# Substitutions in a helical minibinder against ArsD

## The starting design

The target is ArsD, the arsenical resistance operon trans-acting repressor from Eubacterium, possibly represented here by a single domain.

Target sequence: MGMAEINIYETTLNHNGEQGIIDFNVLLKAFQNAGITINVFNIWDNPSLMTEVRPVEQVLLQEGVEAMPITVVGGEIWKKGAYPDYSELMMWSAKTE

Starting binder, 63 residues: MTEKERREIRATVMQMLVGTEELMIIIEDLFKDEKFSENEDLQKIYSILEKLEAALKGYFKNN

In silico complex, binder last:
Amino acid sequence: MGMAEINIYETTLNHNGEQGIIDFNVLLKAFQNAGITINVFNIWDNPSLMTEVRPVEQVLLQEGVEAMPITVVGGEIWKKGAYPDYSELMMWSAKTE
Amino acid sequence: MTEKERREIRATVMQMLVGTEELMIIIEDLFKDEKFSENEDLQKIYSILEKLEAALKGYFKNN
């Protein structure tokens, strides 16, 4: 079964607000428990992943660190600058299935 | 140089660029307070970071 993945690229010093990060982690756990493949990659732990996904490298060069977090679905960038919300994850989960 | 080595170097340079930009943001936040924005040492540090950022971006233009 070939399913597109939801991949989120983040940095450690991302200041999206403490509550916003908590809210996203709750959503992340819920979707993962429902069997949806969502991966979160910290660029400091897995740096070569950024250069293996060419659109991510280019967005960082063009827009800078404020473009993170970057969400890639099916190899294409679908969101920049903030973590996905519930509606976005629901919509992308239906398409990746 | 192998393609794998080239990708690893590019990844390292990208980490340095992201880190430099994050340091600039930290200082920009400090500059919201007048006592820090007028500090000549912090201004100098920020200027050095701007030059480093430009050099790191230049790596990707040339490589």

All structures and outcomes below come from a structure prediction model, and no binding was measured.

The binder lays helix 1 across a largely hydrophobic, mostly helical target surface. Toward one end, binder R10 pairs with target E57. In the middle, binder A11, M14, Q15 and V18 cover a patch that includes target I43, W44, P47, M50 and L60. Farther along, binder E21 and E22 make hydrogen bonds, while F60 reaches in from helix 3. Each design is made from, and compared with, the best so far, called the incumbent.

## The flanks of the interface

R10Y/I25R/F60L replaces the binder's salt bridge to target E57, its contact with target E66 and the ring against target E57 and L61. Its predicted effect is to weaken binding greatly. The model finds no reliable pose. Losing both a charge pair and aromatic packing could explain this, though no substitution is isolated.

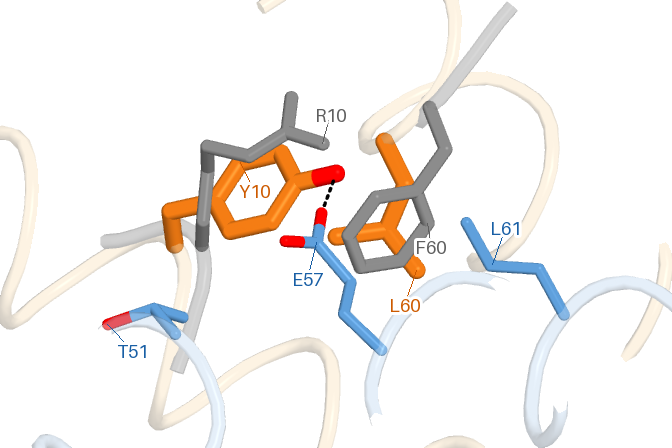
R10Y and F60L near target T51, E57 and L61, with old side chains in gray, new ones in orange and target residues in blue. Throughout, dashed lines are the polar contacts of just the one model drawn; only those that persist from model to model count as bonds in the text.

In R7K/A11I/I25P, the original arginine grazes target T51 and E52, the alanine rests on target P47, and the isoleucine meets target E66. The result is an essentially unchanged binder, as modelled, and the incumbent stays. Binder I11 adds target S48, while P25 makes no lasting contact and Q15 loses its hydrogen bond. Gains may offset losses, but packing from position 25 appears dispensable.

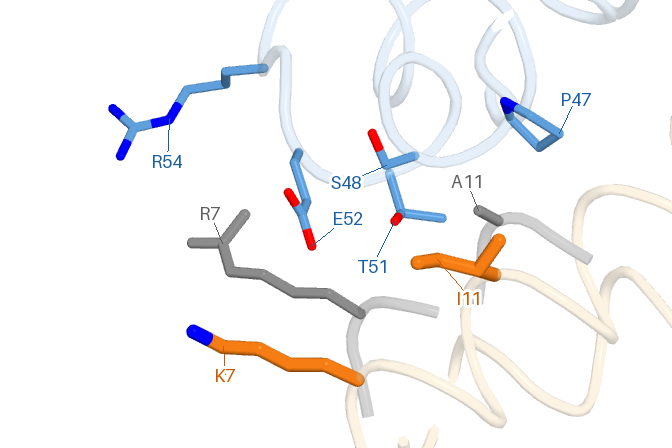
A11I and R7K with target P47, S48, T51, E52 and R54.

E22T/F60K alters binder F60 again, along with the glutamate that hydrogen-bonds to target T11 and lies against target L13 and V65. The computed outcome is a large loss of binding. No dependable pose emerges. Threonine may be too short to reach the target loop, and lysine puts a charge beside hydrophobic target L61.

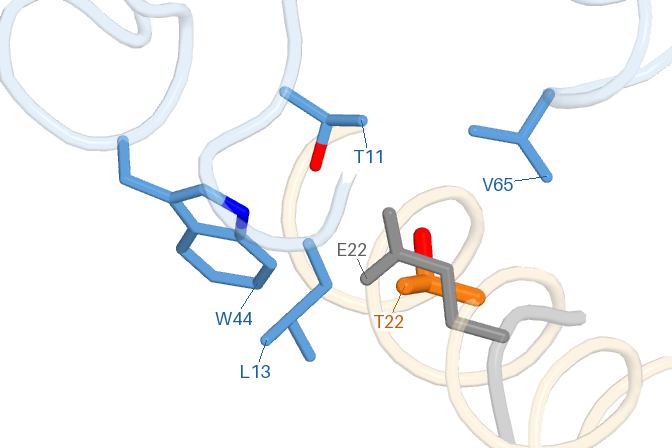
E22T with target T11, L13, W44 and V65.

## The middle of helix 1

Q15N/L17N changes a glutamine that bonds to the backbone of target I43 and packs on target W44 and P47, plus a leucine that brushes target L61. Per the model, it probably impairs recognition of the target. The binder's placement becomes uncertain. Both asparagines offer less nonpolar surface, which may suit this patch poorly.

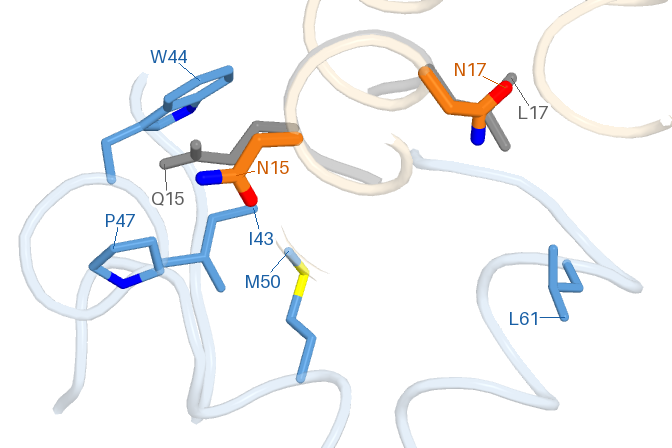
Q15N and L17N with target I43, W44, P47, M50 and L61.

E21F/K57R replaces binder E21, which packs on target V65 and bonds to its backbone, and binder K57, which just reaches target L61. The pair is predicted to weaken binding. No pose is well supported. Phenylalanine cannot make the side-chain hydrogen bond, a likelier cause than the conservative lysine-to-arginine exchange.

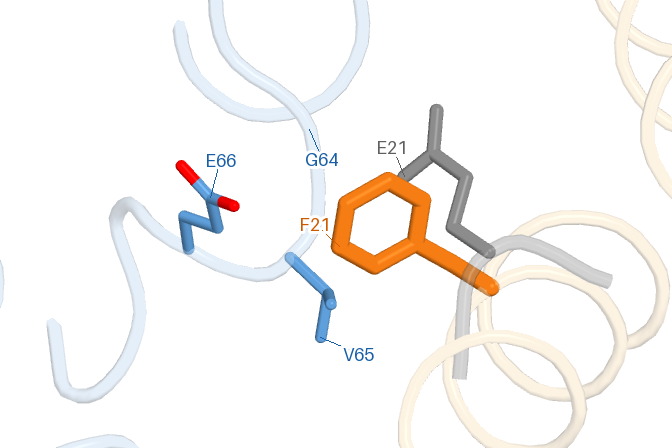
E21F with target G64, V65 and E66.

Q15F/V18S revisits the glutamine beside target W44 and changes the valine against target I43, V65 and M68. In the model, it makes for a far worse binder. There is no credible pose. Serine plausibly leaves a polar gap in the hydrophobic center, and the rigid ring may add crowding.

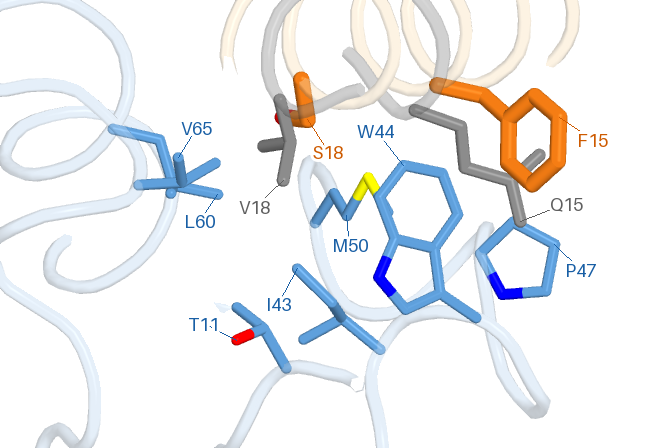
V18S and Q15F with target T11, I43, W44, P47, M50, L60 and V65.

A11L/Q15S/L17I changes the binder residues at target P47, at target I43 and W44, and at the edge of target L61. The predicted outcome is no real change in binding, so the incumbent stands. Binder L11 reaches target P47 and S48, S15 keeps only target W44, and I17 still skims target L61. The glutamine's hydrogen bond thus seems replaceable, perhaps offset by new packing from L11 and the shifted contacts of binder V18.

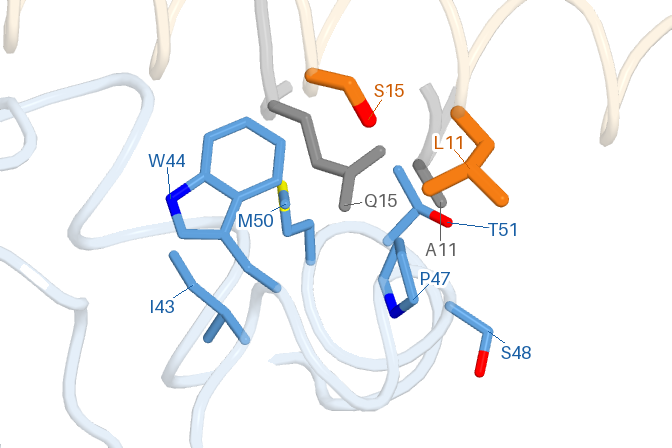
A11L and Q15S with target I43, W44, P47, S48, M50 and T51.

## Contacts with the target loop

R7H/G19E/E22F replaces two light contacts, with target T51/E52 and target W44, and the glutamate bonded to target T11. According to the model, recognition probably suffers. Binder H7 has no persistent partner, E19 packs on target W44, and F22 retains only target L13. Binder A11 and Q15 also lose contacts. A ring at 22 seems a poor trade for the hydrogen bond, although E19 may contribute by displacing Q15.

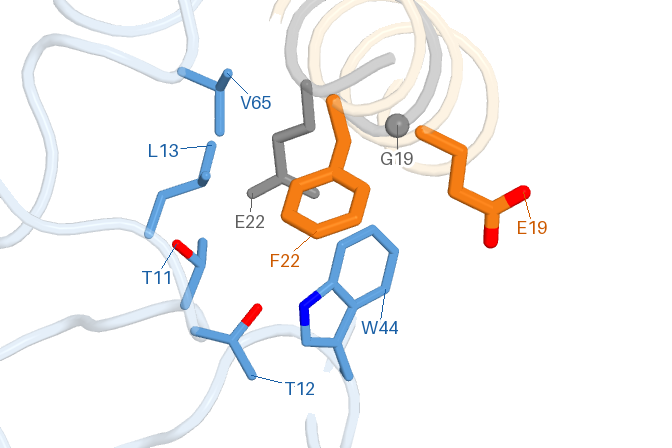
E22F and G19E with target T11, T12, L13, W44 and V65.

R7E/M14N/E22L changes the same peripheral arginine and loop-binding glutamate, plus the methionine spanning target M50, E57, L60 and L61. It is expected to weaken binding severely. The model cannot settle on a pose. Asparagine probably underfills the methionine's hydrophobic site, and leucine cannot bond to target T11.

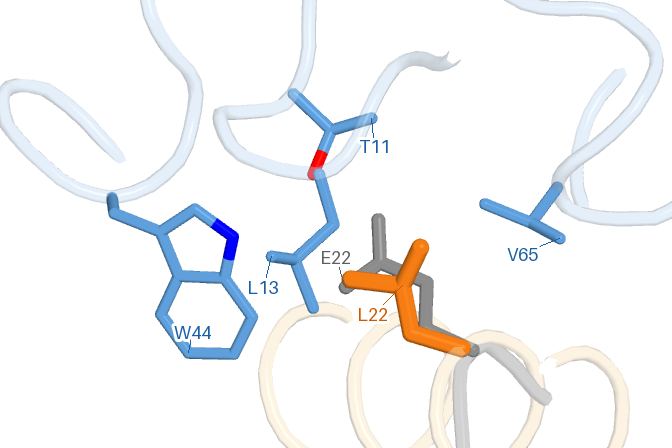
E22L, laid onto the earlier design's pose, with target T11, L13, W44 and V65.

R10K/E22W/F60E alters the binder's contacts with target E57, T11 and L61 together. The model rates it a much worse binder. No placement is convincing. Lysine preserves the positive charge, so suspicion falls more on the bulky tryptophan and on a glutamate placed near acidic target E57.

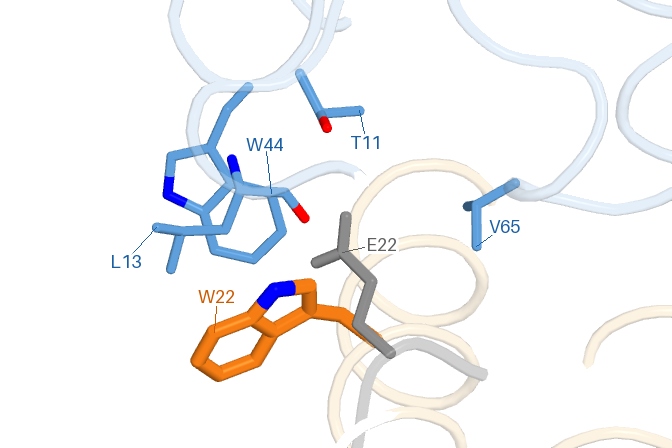
E22W with target T11, L13, W44 and V65.

E21F/E22M/F60Y replaces the glutamates bonded to target V65 and T11 and adds a hydroxyl to the ring on target L61. The predicted outcome is a steep loss of binding. The pose is again unresolved. Extra hydrophobic surface apparently cannot stand in for the two hydrogen bonds, though the tyrosine may share responsibility.

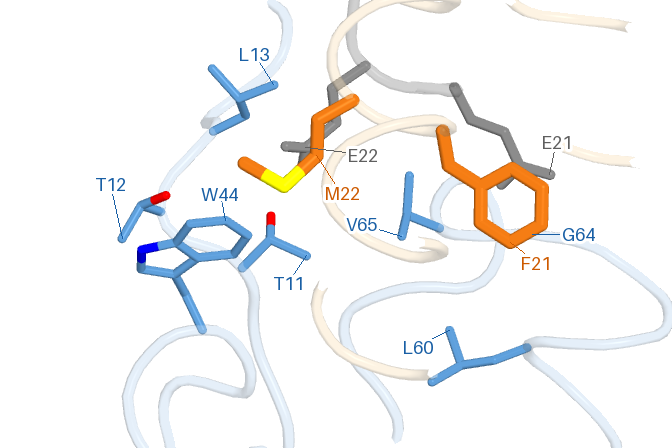
E22M and E21F with target T11, T12, L13, W44, L60, G64 and V65.

## The face around target W44

M16L/G19A changes a methionine with no regular target contact and a glycine that grazes target W44. Per the model, it probably enhances recognition, and this design becomes the incumbent. Binder A19 now packs on target W44, while L16 stays off the interface. Binder M14 adds target T51, although V18 loses target M68 and F60 loses target E57. Alanine plausibly fills a small gap and steadies the helix better than glycine, but leucine's share is unknown.

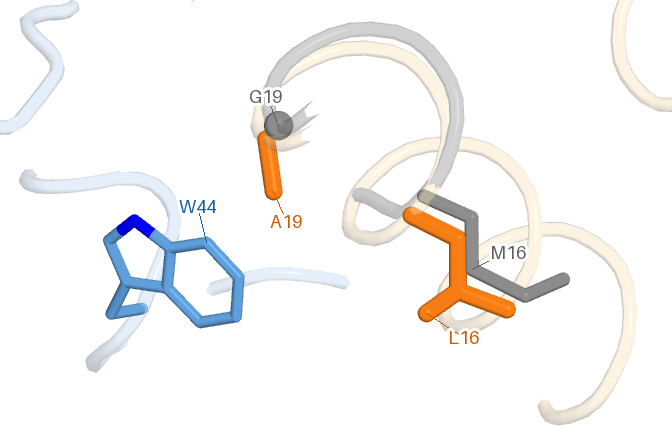
G19A and M16L with target W44.

L17R/V18T/I26R replaces binder residues that brush target L61, pack on target I43 and V65, and rest on target L13, respectively. The predicted effect is a drastic weakening of binding. No trustworthy pose remains. All three put polar groups near hydrophobic partners, and threonine, like serine earlier, brings a hydroxyl into the center.

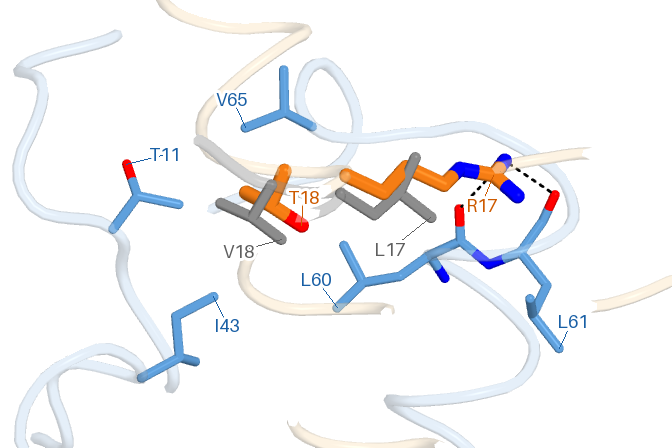
V18T and L17R with target T11, I43, L60, L61 and V65.

R7K/A11K/Q15M changes an arginine that in this incumbent pairs with target E52, the alanine on target P47, and the glutamine at target I43, W44 and P47. It makes for a better binder in the model and becomes the incumbent. Binder K7 has no stable contact, K11 packs on target P47 and S48, and M15 covers target W44, P47 and M50. Binder M14 and V18 also gain target M50. Flexible hydrophobic packing may outweigh the lost polar bonds, though no single substitution can be credited.

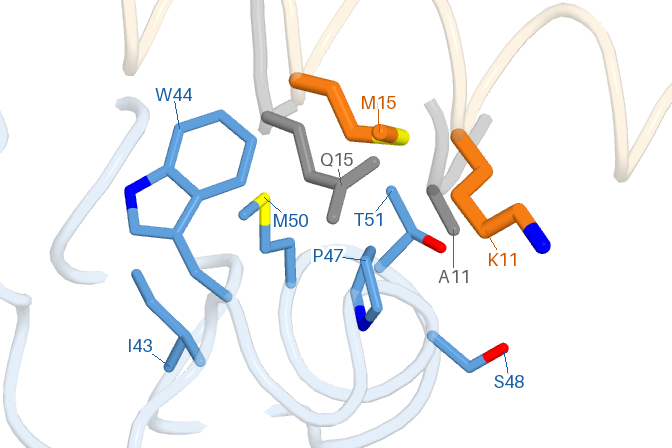
Q15M and A11K with target I43, W44, P47, S48, M50 and T51.

## Outlying positions and the helix 1 contacts

A54M/K61R changes two helix 3 residues with no consistent target contact. The computed outcome is no appreciable change in binding, and neither is kept. Both new side chains also stay clear of the target, which probably explains the result.

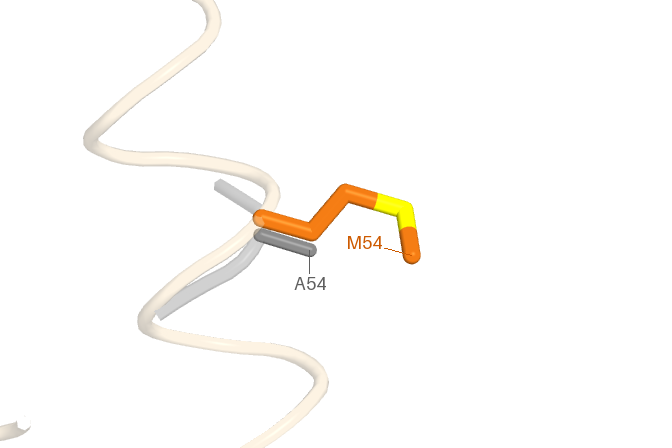
A54M, with no target residue close enough to be drawn.

K11Y/M14L/E22W replaces the lysine on target P47 and S48, the methionine on target M50, T51, L60 and L61, and the glutamate now bonded to both target T11 and W44. The model suggests that recognition is badly impaired. It offers no reliable pose. Tryptophan forfeits the glutamate's bonds, and branched leucine may lack methionine's reach.

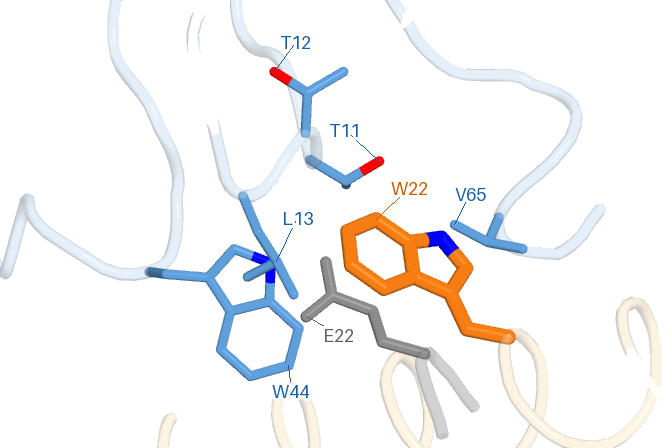
E22W with target T11, T12, L13, W44 and V65.

T2S/S37K/A55P changes residues in the binder's N-terminal loop, helix 2 and helix 3, none in sustained contact with the target. It is predicted to strengthen binding and becomes the incumbent. The new residues make no steady contacts either, so the interface does not explain the gain.

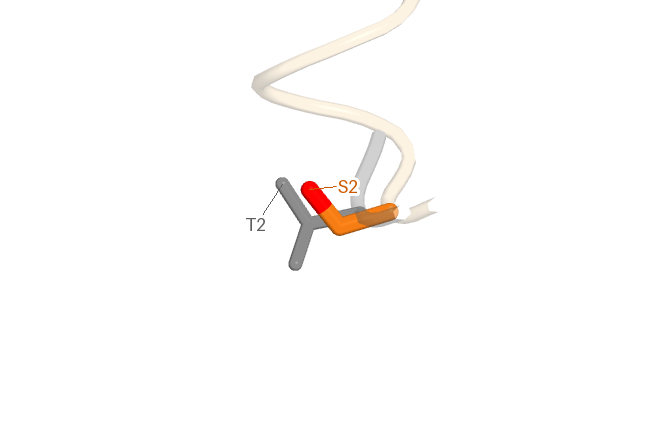
T2S, with no target residue near enough to be shown.

I9L/Q43K changes two more binder residues that lie off the interface, in helices 1 and 3. As modelled, it makes for an equivalent binder, and the incumbent is retained. Neither replacement engages the target, consistent with tolerant positions.

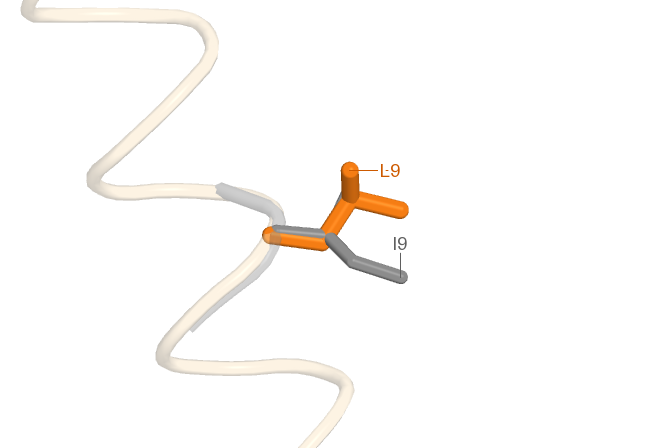
I9L, with no target residue within drawing range.

R10N/K11V/I26Q alters the salt bridge to target E57, the lysine on target P47 and S48, and the isoleucine on target L13. The predicted outcome is a loss of binding. Binder N10 merely grazes target T51, V11 adds target T51, and Q26 keeps target L13, while V18 loses target M50. The missing salt bridge is a plausible cause, though it is not isolated.

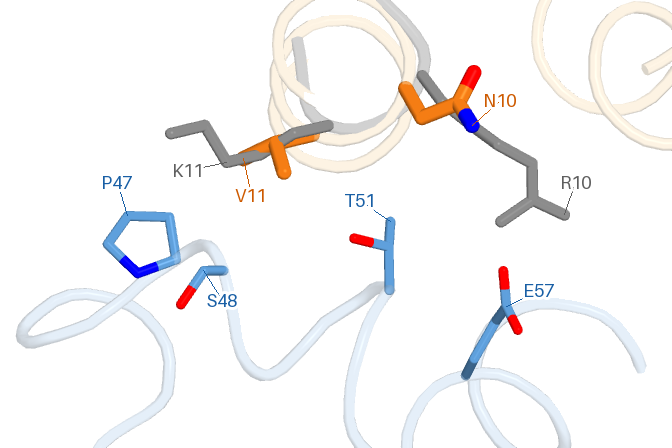
K11V and R10N with target P47, S48, T51 and E57.

## What the target wants from a binder

The best design carries T2S/R7K/A11K/Q15M/M16L/G19A/S37K/A55P. It is predicted to bind far better than the start, with a confidently modelled interface.

Final sequence: MSEKERKEIRKTVMMLLVATEELMIIIEDLFKDEKFKENEDLQKIYSILEKLEAPLKGYFKNN

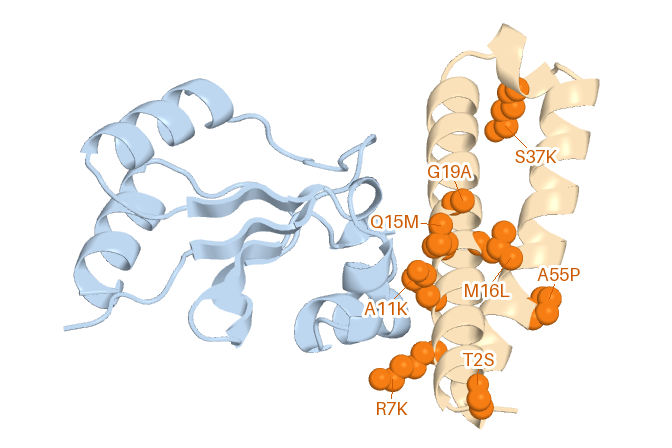
The whole final complex, with the target in pale blue, the binder in pale orange and side chains that differ from the start as orange spheres.

The predictions favor a hydrophobic center on helix 1. Binder M14 and M15 supply long, flexible side chains, V18 a compact nonpolar one and A19 a methyl group, together covering target W44, P47, M50, L60, L61 and V65. Binder F60 and I26 add packing on target L61 and L13. Position 11 accepts several side chains, and lysine's long stem can lie across target P47 and S48.

Around that center, the predictions favor keeping three polar anchors: binder R10 for target E57, E21 for the backbone of target V65, and E22 for target T11 and W44. Binder E28 sits close to the like charge of target E66, a possible liability that remains untested.

Every design that replaces binder R10, M14, V18, E21, E22 or F60 is predicted to bind less well, though always with other substitutions present. The changes the model most suggests avoiding are polar side chains at binder positions 14, 17, 18 and 26, charges at 60, and hydrophobic replacements for the glutamates at 21 and 22.